# Designing a minibinder for a histidine cluster and its surroundings

A histidine, grouped with others of its kind, marks the binding site on this DUF1569 domain-containing protein from Bacteroidota. Around it lie prolines, other hydrophobic residues and several lysines. The binder is a 68-residue miniprotein with two helices joined by a loop. Every structure and binding effect described here is computed, not measured.

Target: MKNNLSDPASVQQVCKRLDKLTQGHKNLWGRMNPTEMLLHCNLCNTQLLEAHYDVKKPTAKQYIMKLLGLYLKPHFPKNRKGATRNDTAGTVLAIDFDEQLCRCKAILNRIPRHRKPITLPHPVFGSLTNKEWGRAAWKHMDHHLRQFGV

Starting design: SEKLRKFIEFLENGLKEAEEEYEENKEAFEKGEPLKKPGFISQEEFLDMMESNIEELKKIIKKLKKLL

Modelled complex:
């Protein structure tokens, strides 16, 4: 299944792109450096695997947003305005780029092996199937890799 | 056709709800307040995705209305 983190081949391709990333890469947009971006992705993908929520049917608005953002558009949008706040930008973490990179690949490799229904609601799309989450998570990783030109 | 008009109405209702949610969260973000959305993506990513999808939805609705 192309461009979907529920597929081990897609995870391997993302990991190959991650291997091109260095601590010194410059962001093309946004405010995160590479280590902060990896931490952000690690927190997000861990939520995907570990969160427990009551599953609710998507609203009509969420369904429309899913069709547009997950299927019609090829990429999530770039951050075109200067960000004033960010999940991980400027965090005080002792900066072990190699540790976060290693964690990122390990977490990504867990996604295609995850068999339980994912109950995390997507903030824009609402409830997603595991297959839909695999696509959304792929697009999110692709977005941040493109953020650094990889 | 009547099916096309109903579909446009469905999209317009979704657009109205999306615009309201976007503006509420944009105002909160600009004030430094917590956004009214679940986690997973950053607050900026949420706002950027909502804005981008709203813009695309407006274009789609405009094109569909020309077919009436």
């Amino acid at each position: 299944m192309k461009n979907n983190l529920s597929d081990p081949a897609s995870v391997q391709q993302v990991c190959k792109r991650l291997d091109k990333l260095t601590q010194g890469h410059k962001n093309l947009w946004g405010r995160m450096n590479p280590t902060e971006m990896l931490l952000h992705c690690n927190l997000c993908n861990t939520q995907l695997l570990e969160a427990h929520y009551d599953v609710k049917k998507p609203t009509a608005k969420q369904y429309i947003m899913k069709l547009l953002g997950l299927y019609l558009k090829p990429h999530f949008p770039k951050n075109r305005k200067g960000a004033t706040r960010n999940d991980t930008a400027g965090t005080v973490l002792a900066i072990d780029f190699d540790e976060q990179l290693c964690r990122c690949k390990a977490i990504l490799n867990r996604i295609p092996r995850h068999r339980k229904p994912i109950t995390l609601p997507h903030p824009v799309f609402g409830s997603l199937t595991n297959k839909e989450w695999g696509r959304a998570a792929w697009k999110h990783m692709d977005h941040h890799l493109r953020q650094f030109g990889v | 056709s009547e099916k096309l008009r109903k579909f446009i109405e469905f999209l317009e209702n979704g657009l109205k709800e999306a615009e309201e949610e976007y503006e509420e969260n944009k105002e909160a973000f600009e004030k430094g307040e917590p956004l009214k959305k679940p986690g997973f993506i950053s607050q900026e990513e949420f706002l950027d995705m909502m804005e981008s999808n709203i813009e695309e939805l407006k274009k789609i609705i405009k094109k569909l209305k020309k077919l009436l």

All mutations are in the binder, and the best design so far is initially the starting design.

## The histidine cluster and the two binder helices

Step 1. Binder Glu45 hydrogen-bonds to target His40, His140 and His144. Binder Asn53 rests against target Met65 and Leu68, hydrogen-bonding to the Met65 backbone. If the design acquires p.Glu45Phe and p.Asn53Trp, which way does binding move?

Prediction: Sharply downward, most likely. Phe45 touches target Phe76, His140 and His143, while Trp53 spreads from target Leu68 to Phe125. The old hydrogen bonds disappear, and the added aromatic packing probably cannot replace them.

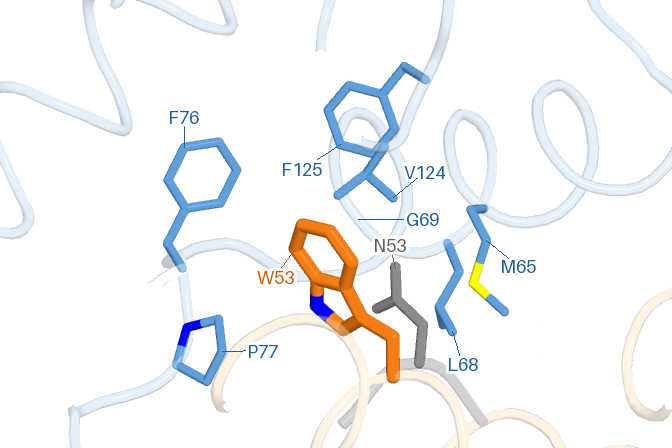
Mutation p.Asn53Trp, old side chain gray and new one orange, with target residues including Met65, Leu68 and Phe125 in blue. Here and below, any dashes link polar atoms that lie close in one sampled model; the text counts only contacts that most of the models share.

Step 2. In helix 1, binder Ala18 lies against target Lys61 and Met65. In the loop, binder Gly39 grazes target Gln47 and Pro123. Is a variant with p.Ala18Asp and p.Gly39Tyr at least as good as the best design so far?

Prediction: No, it falls far short. Asp18 forms a salt bridge with target Lys61 and Tyr39 meets target Pro123, but binder Glu17 loses that lysine. A charge beside methionine, or a less flexible loop, may be responsible.

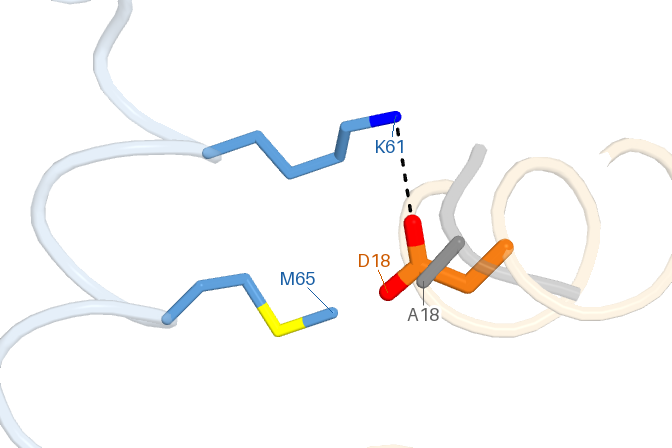
Mutation p.Ala18Asp with target Lys61 and Met65.

Step 3. Binder Leu11, in helix 1, touches target Ile64, and binder Met50, in helix 2, touches target Val124. Are p.Leu11Phe and p.Met50Ile together harmful or helpful?

Prediction: Harmful, apparently. Both new side chains keep the same partners, so the contacts do not explain the decline.

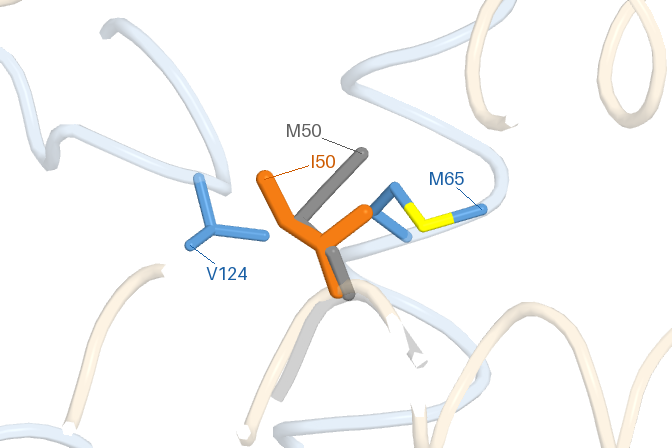
Mutation p.Met50Ile with target Met65 and Val124.

Step 4. Binder Met50 and Asn53 sit a helical turn apart, the first on target Val124 and the second on target Met65 and Leu68. Where would p.Met50Gln and p.Asn53Gln take binding?

Prediction: A long way down, most likely. The variant cannot be placed reliably on the target, so its contacts are unknown. Long polar side chains plausibly suit this greasy surface poorly.

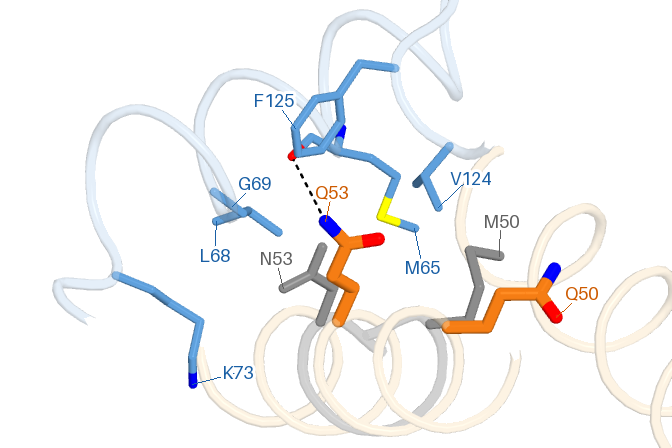
Mutations p.Asn53Gln and p.Met50Gln with target Met65, Leu68, Val124 and Phe125.

## Helix 1 along target Ala60 to Met65

Step 5. Binder Phe10 covers target Ala60 and Ile64, while binder Glu17 leans on target Lys61. Does a design with p.Phe10Ala and p.Glu17Gln measure up to the best design so far?

Prediction: Yes, it roughly matches it, though the mutations are not kept. Ala10 hardly reaches target Ile64, and Gln17 stays against target Lys61. Neither the ring nor the charge seems essential here.

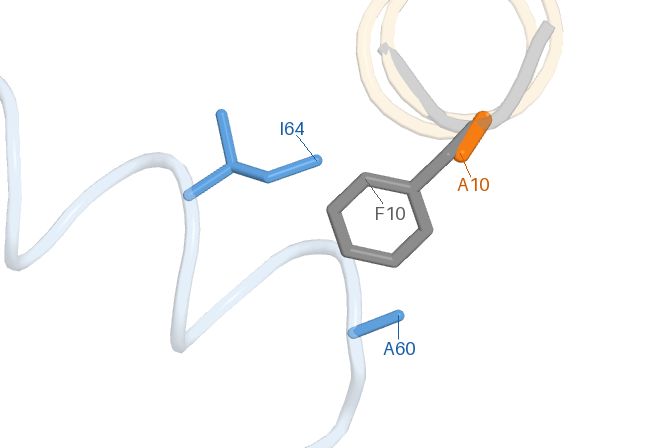
Mutation p.Phe10Ala with target Ala60 and Ile64.

Step 6. Binder Ala18 faces target Lys61 and Met65, whereas binder Glu33, in the loop, has no lasting target contact. Does p.Ala18Leu with p.Glu33Met hurt or help?

Prediction: It appears to hurt badly. Leu18 keeps the same neighbours and Met33 finds none, but binder Glu17 loses target Lys61 and binder Leu57 loses target Leu68. Together with step 2, this suggests little room at position 18, although neither step isolates it.

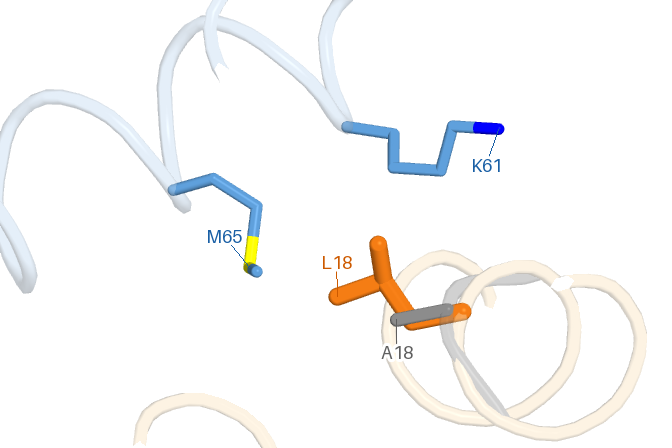
Mutation p.Ala18Leu with target Lys61 and Met65.

## The rim of the interface

Step 7. Binder Pro38, in the loop, meets target Pro121, and binder Glu56, in helix 2, lies along target Lys73. With p.Pro38Ile and p.Glu56Leu, in which direction would binding shift?

Prediction: Probably in neither, and the pair is set aside. Ile38 touches target Pro123 instead, Leu56 adds target Leu68, and binder Gly39 gains a backbone hydrogen bond to target Gln47. These gains may merely offset the lost proline rigidity and negative charge.

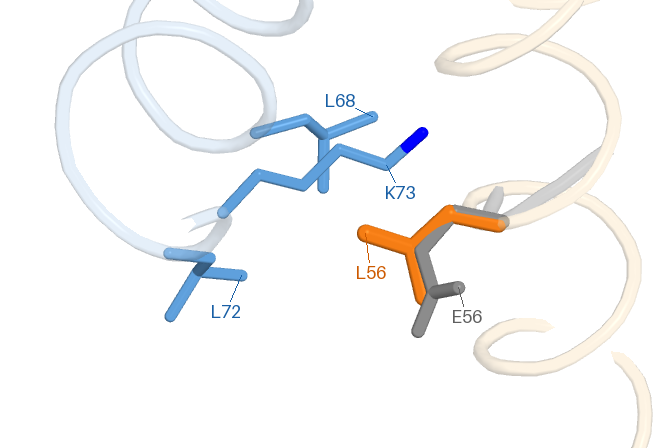
Mutation p.Glu56Leu with target Leu68, Leu72 and Lys73.

Step 8. In helix 2, binder Glu44 touches target Ala83 and binder Glu56 touches target Lys73. Taking the best design so far as the bar, does p.Glu44Thr with p.Glu56Ile reach it?

Prediction: Yes, it comes out about level, without replacing that design. Thr44 only brushes target Asn79 and Thr84, and Ile56 skims target Leu68, Leu72 and Lys73. Both positions seem tolerant, even though binder Glu45 loses its hydrogen bond to target His140.

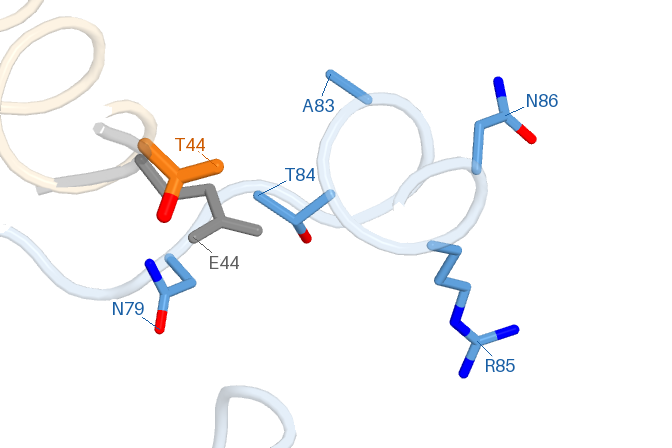
Mutation p.Glu44Thr with target Asn79, Ala83 and Thr84.

## Polar contacts at target Lys61 and the histidines

Step 9. In helix 1, binder Glu21 forms a salt bridge with target Lys61, and binder Phe29 just reaches target Thr84. Is p.Glu21Ser with p.Phe29Leu a liability or an asset?

Prediction: A liability, it seems. Ser21 scarcely touches the lysine, and Leu29 has no consistent target partner. The missing salt bridge is the likelier cause, though Phe29 might also support the binder's own fold.

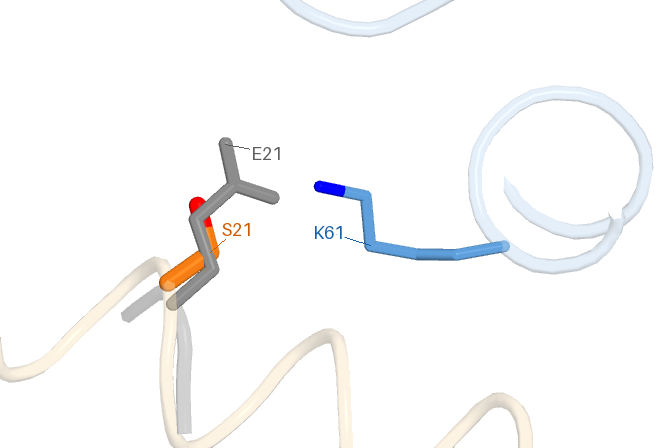
Mutation p.Glu21Ser with target Lys61.

Step 10. Binder Glu21 pairs with target Lys61, and binder Glu45 with target His40, His140 and His144. Suppose the design takes on p.Glu21Arg and p.Glu45Gln: how does binding respond?

Prediction: It most likely falls steeply, and no dependable bound arrangement emerges. Arginine would bring positive charge up to the lysine, while glutamine would offer the histidines a neutral amide in place of a carboxylate. Either could account for the drop.

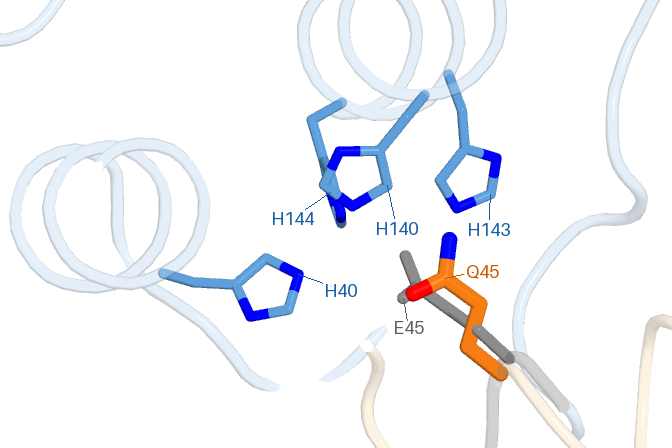
Mutation p.Glu45Gln with target His40, His140, His143 and His144.

## The hydrophobic surface beneath the helices

Step 11. Binder Met49 nestles among target Phe76, Pro77, Val124 and Phe125. Binder Asn53 touches target Met65 and Leu68, with its hydrogen bond to the Met65 backbone. Does p.Met49Glu with p.Asn53Leu at least equal the best design so far?

Prediction: Yes, and surpasses it, so both mutations carry forward. Glu49 keeps methionine's neighbours, and Leu53 contacts target Met65, Leu68, Gly69 and Lys73. The backbone hydrogen bond goes, as does one from binder Ser52 to target Lys73. Leucine plausibly fits this nonpolar patch better than an amide or a bulky tryptophan, but its contribution cannot be separated from that of Glu49.

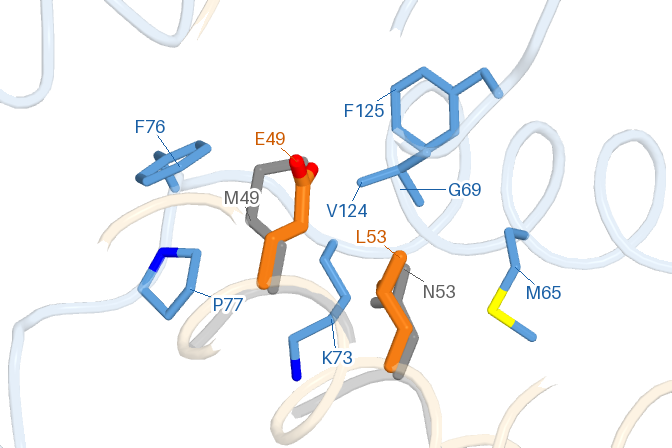
Mutations p.Asn53Leu and p.Met49Glu with target Met65, Gly69, Phe76 and Val124.

Step 12. Binder Ser52 now rests on target Pro77, and binder Leu57 on target Ile64 and Leu68. Do p.Ser52Leu and p.Leu57Tyr do harm or good?

Prediction: Harm, apparently. Leu52 adds target Lys73 and Tyr57 adds target Met65, yet binder Phe10, Glu17 and Ala18 lose target Ile64, Lys61 and Met65, respectively. Extra bulk on helix 2 may ease helix 1 off the surface.

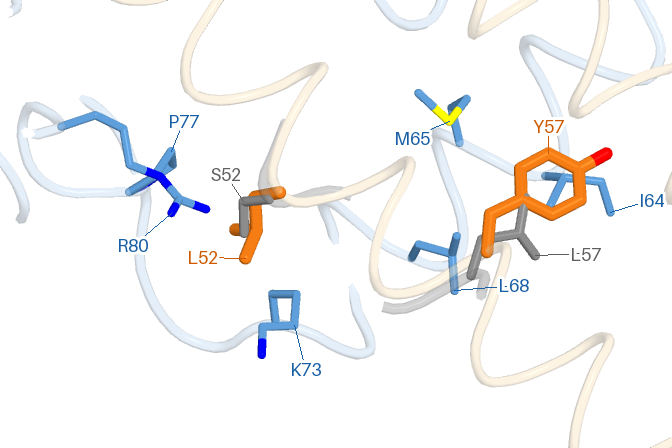
Mutations p.Leu57Tyr and p.Ser52Leu with target Ile64, Met65, Leu68, Lys73 and Pro77.

Step 13. Binder Phe10 lies over target Ala60 and Ile64, and binder Met50 against target Val124. Which way would p.Phe10Tyr and p.Met50Phe push binding?

Prediction: Downward, most likely. Tyr10 keeps the same partners, and Phe50 also reaches target Met65. Binder Ala18 loses that methionine, however, and binder Glu49 loses target Val124, so the rigid ring at position 50 may crowd its neighbours.

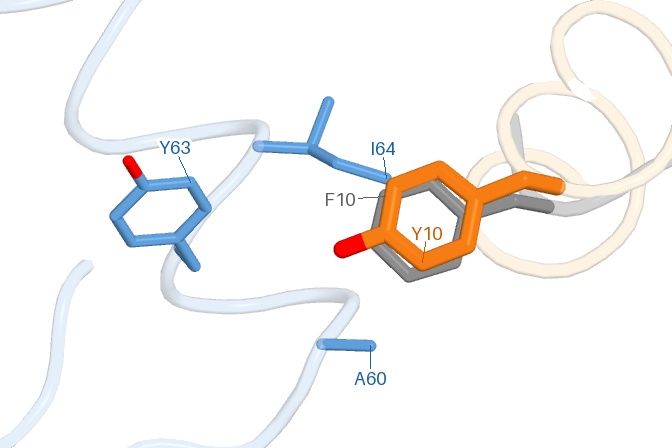
Mutation p.Phe10Tyr with target Ala60, Tyr63 and Ile64.

## The binder loop and the start of helix 2

Step 14. Binder Leu35 makes no sustained contact with the target, while binder Ile41 touches target Phe76, Pro123 and His140. Does a variant with p.Leu35Phe and p.Ile41Met clear the bar set by the best design so far?

Prediction: Yes, it does better, and both mutations are kept. Phe35 still has no steady partner, and Met41 lies against target Phe76 and Pro123. Binder Pro38 gains target Leu120, and binder Phe40 trades target Leu48 for Pro123. The loop may settle more comfortably, through either mutation or both.

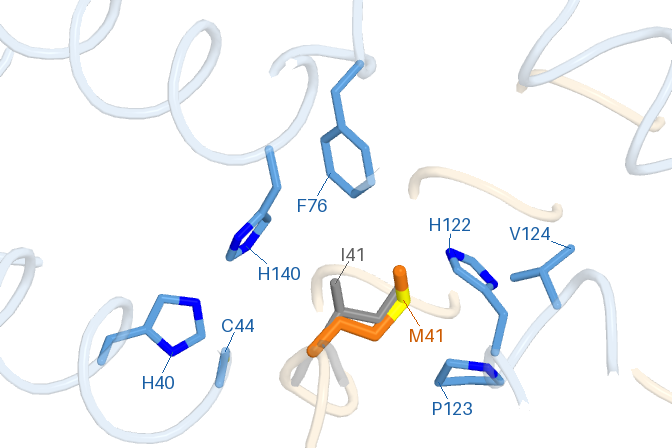
Mutation p.Ile41Met with target Phe76, Pro123 and His140.

Step 15. Binder Glu44 now only grazes target Asn79, and binder Glu49 sits against target Phe76, Pro77 and Val124. Is p.Glu44Lys with p.Glu49Leu harmful or helpful?

Prediction: Neither, apparently, so the design stays as it is. Lys44 hydrogen-bonds to target Asn79 and touches target Ala83, while Leu49 keeps the same neighbours. This suggests that position 49 does not depend on a negative charge.

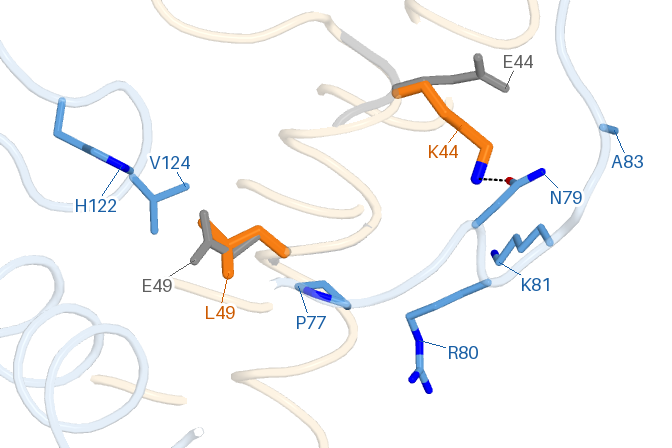
Mutations p.Glu49Leu and p.Glu44Lys with target Pro77, Asn79, Ala83 and Val124.

Step 16. Binder Phe40 is surrounded by target Cys44, His122, Pro123, Trp133, Ala137 and His140, and binder Glu21 retains its salt bridge to target Lys61. If the design acquires p.Glu21Arg and p.Phe40Arg, where does binding go?

Prediction: Far downward, most likely, with no trustworthy model of the complex. Arg40 would put a charge into a largely hydrophobic pocket, and Arg21 could repel the lysine. Because p.Glu21Arg also appears in step 10, the loss cannot be pinned on position 40 alone.

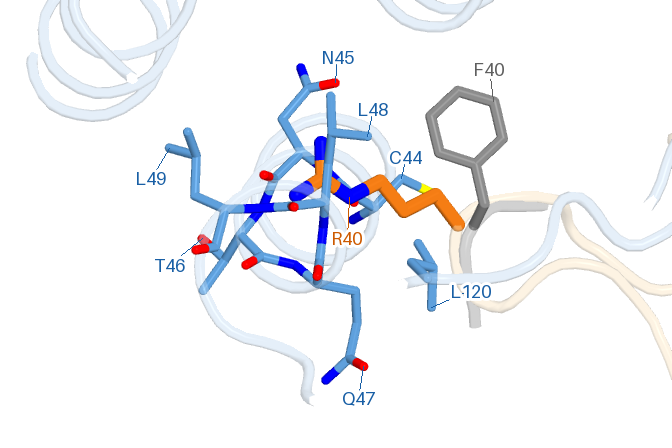
Mutation p.Phe40Arg laid onto the earlier design's pose, with target Cys44, Gln47, Leu48 and Leu120.

## The whole interface

The best design overall comes from step 14 and carries p.Leu35Phe, p.Ile41Met, p.Met49Glu and p.Asn53Leu. It is predicted to bind far better than the starting design, and its interface is modelled with confidence.

Final design: SEKLRKFIEFLENGLKEAEEEYEENKEAFEKGEPFKKPGFMSQEEFLDEMESLIEELKKIIKKLKKLL

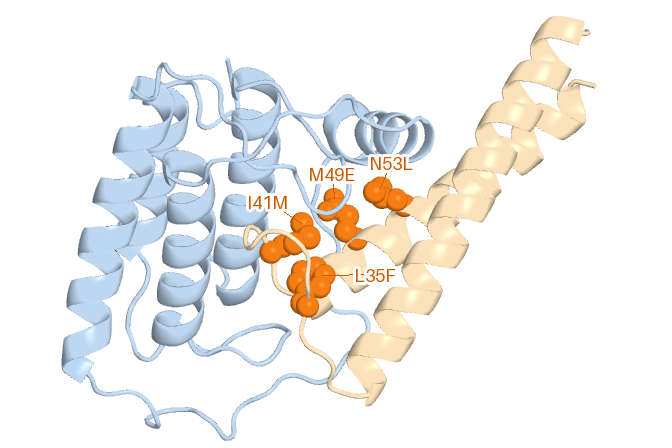
The final complex, target pale blue and binder pale orange, with side chains that differ from the start as orange spheres.

Because the mutations come in pairs, the role of any one position remains an inference. The predictions favor a carboxylate at binder position 45 for target His40, His140 and His144, and another at binder position 21 for target Lys61. In the binder loop, they favor Phe40 in the pocket beside target Trp133, along with Met41 and Phe35 as a pair. Along the binder helices, they favor a small Ala18, a flexible Met50, and leucines at 53 and 57 against the hydrophobic surface around target Leu68.

Binder positions 17, 38, 44, 49 and 56 appear to accept some variation, and position 10 tolerates alanine. The predictions disfavor losing Glu21 or Glu45, placing arginine at 21 and 40, putting glutamines at 50 and 53, or adding bulk where the helices already meet the target. Larger side chains there often gain modelled contacts while their neighbours lose them.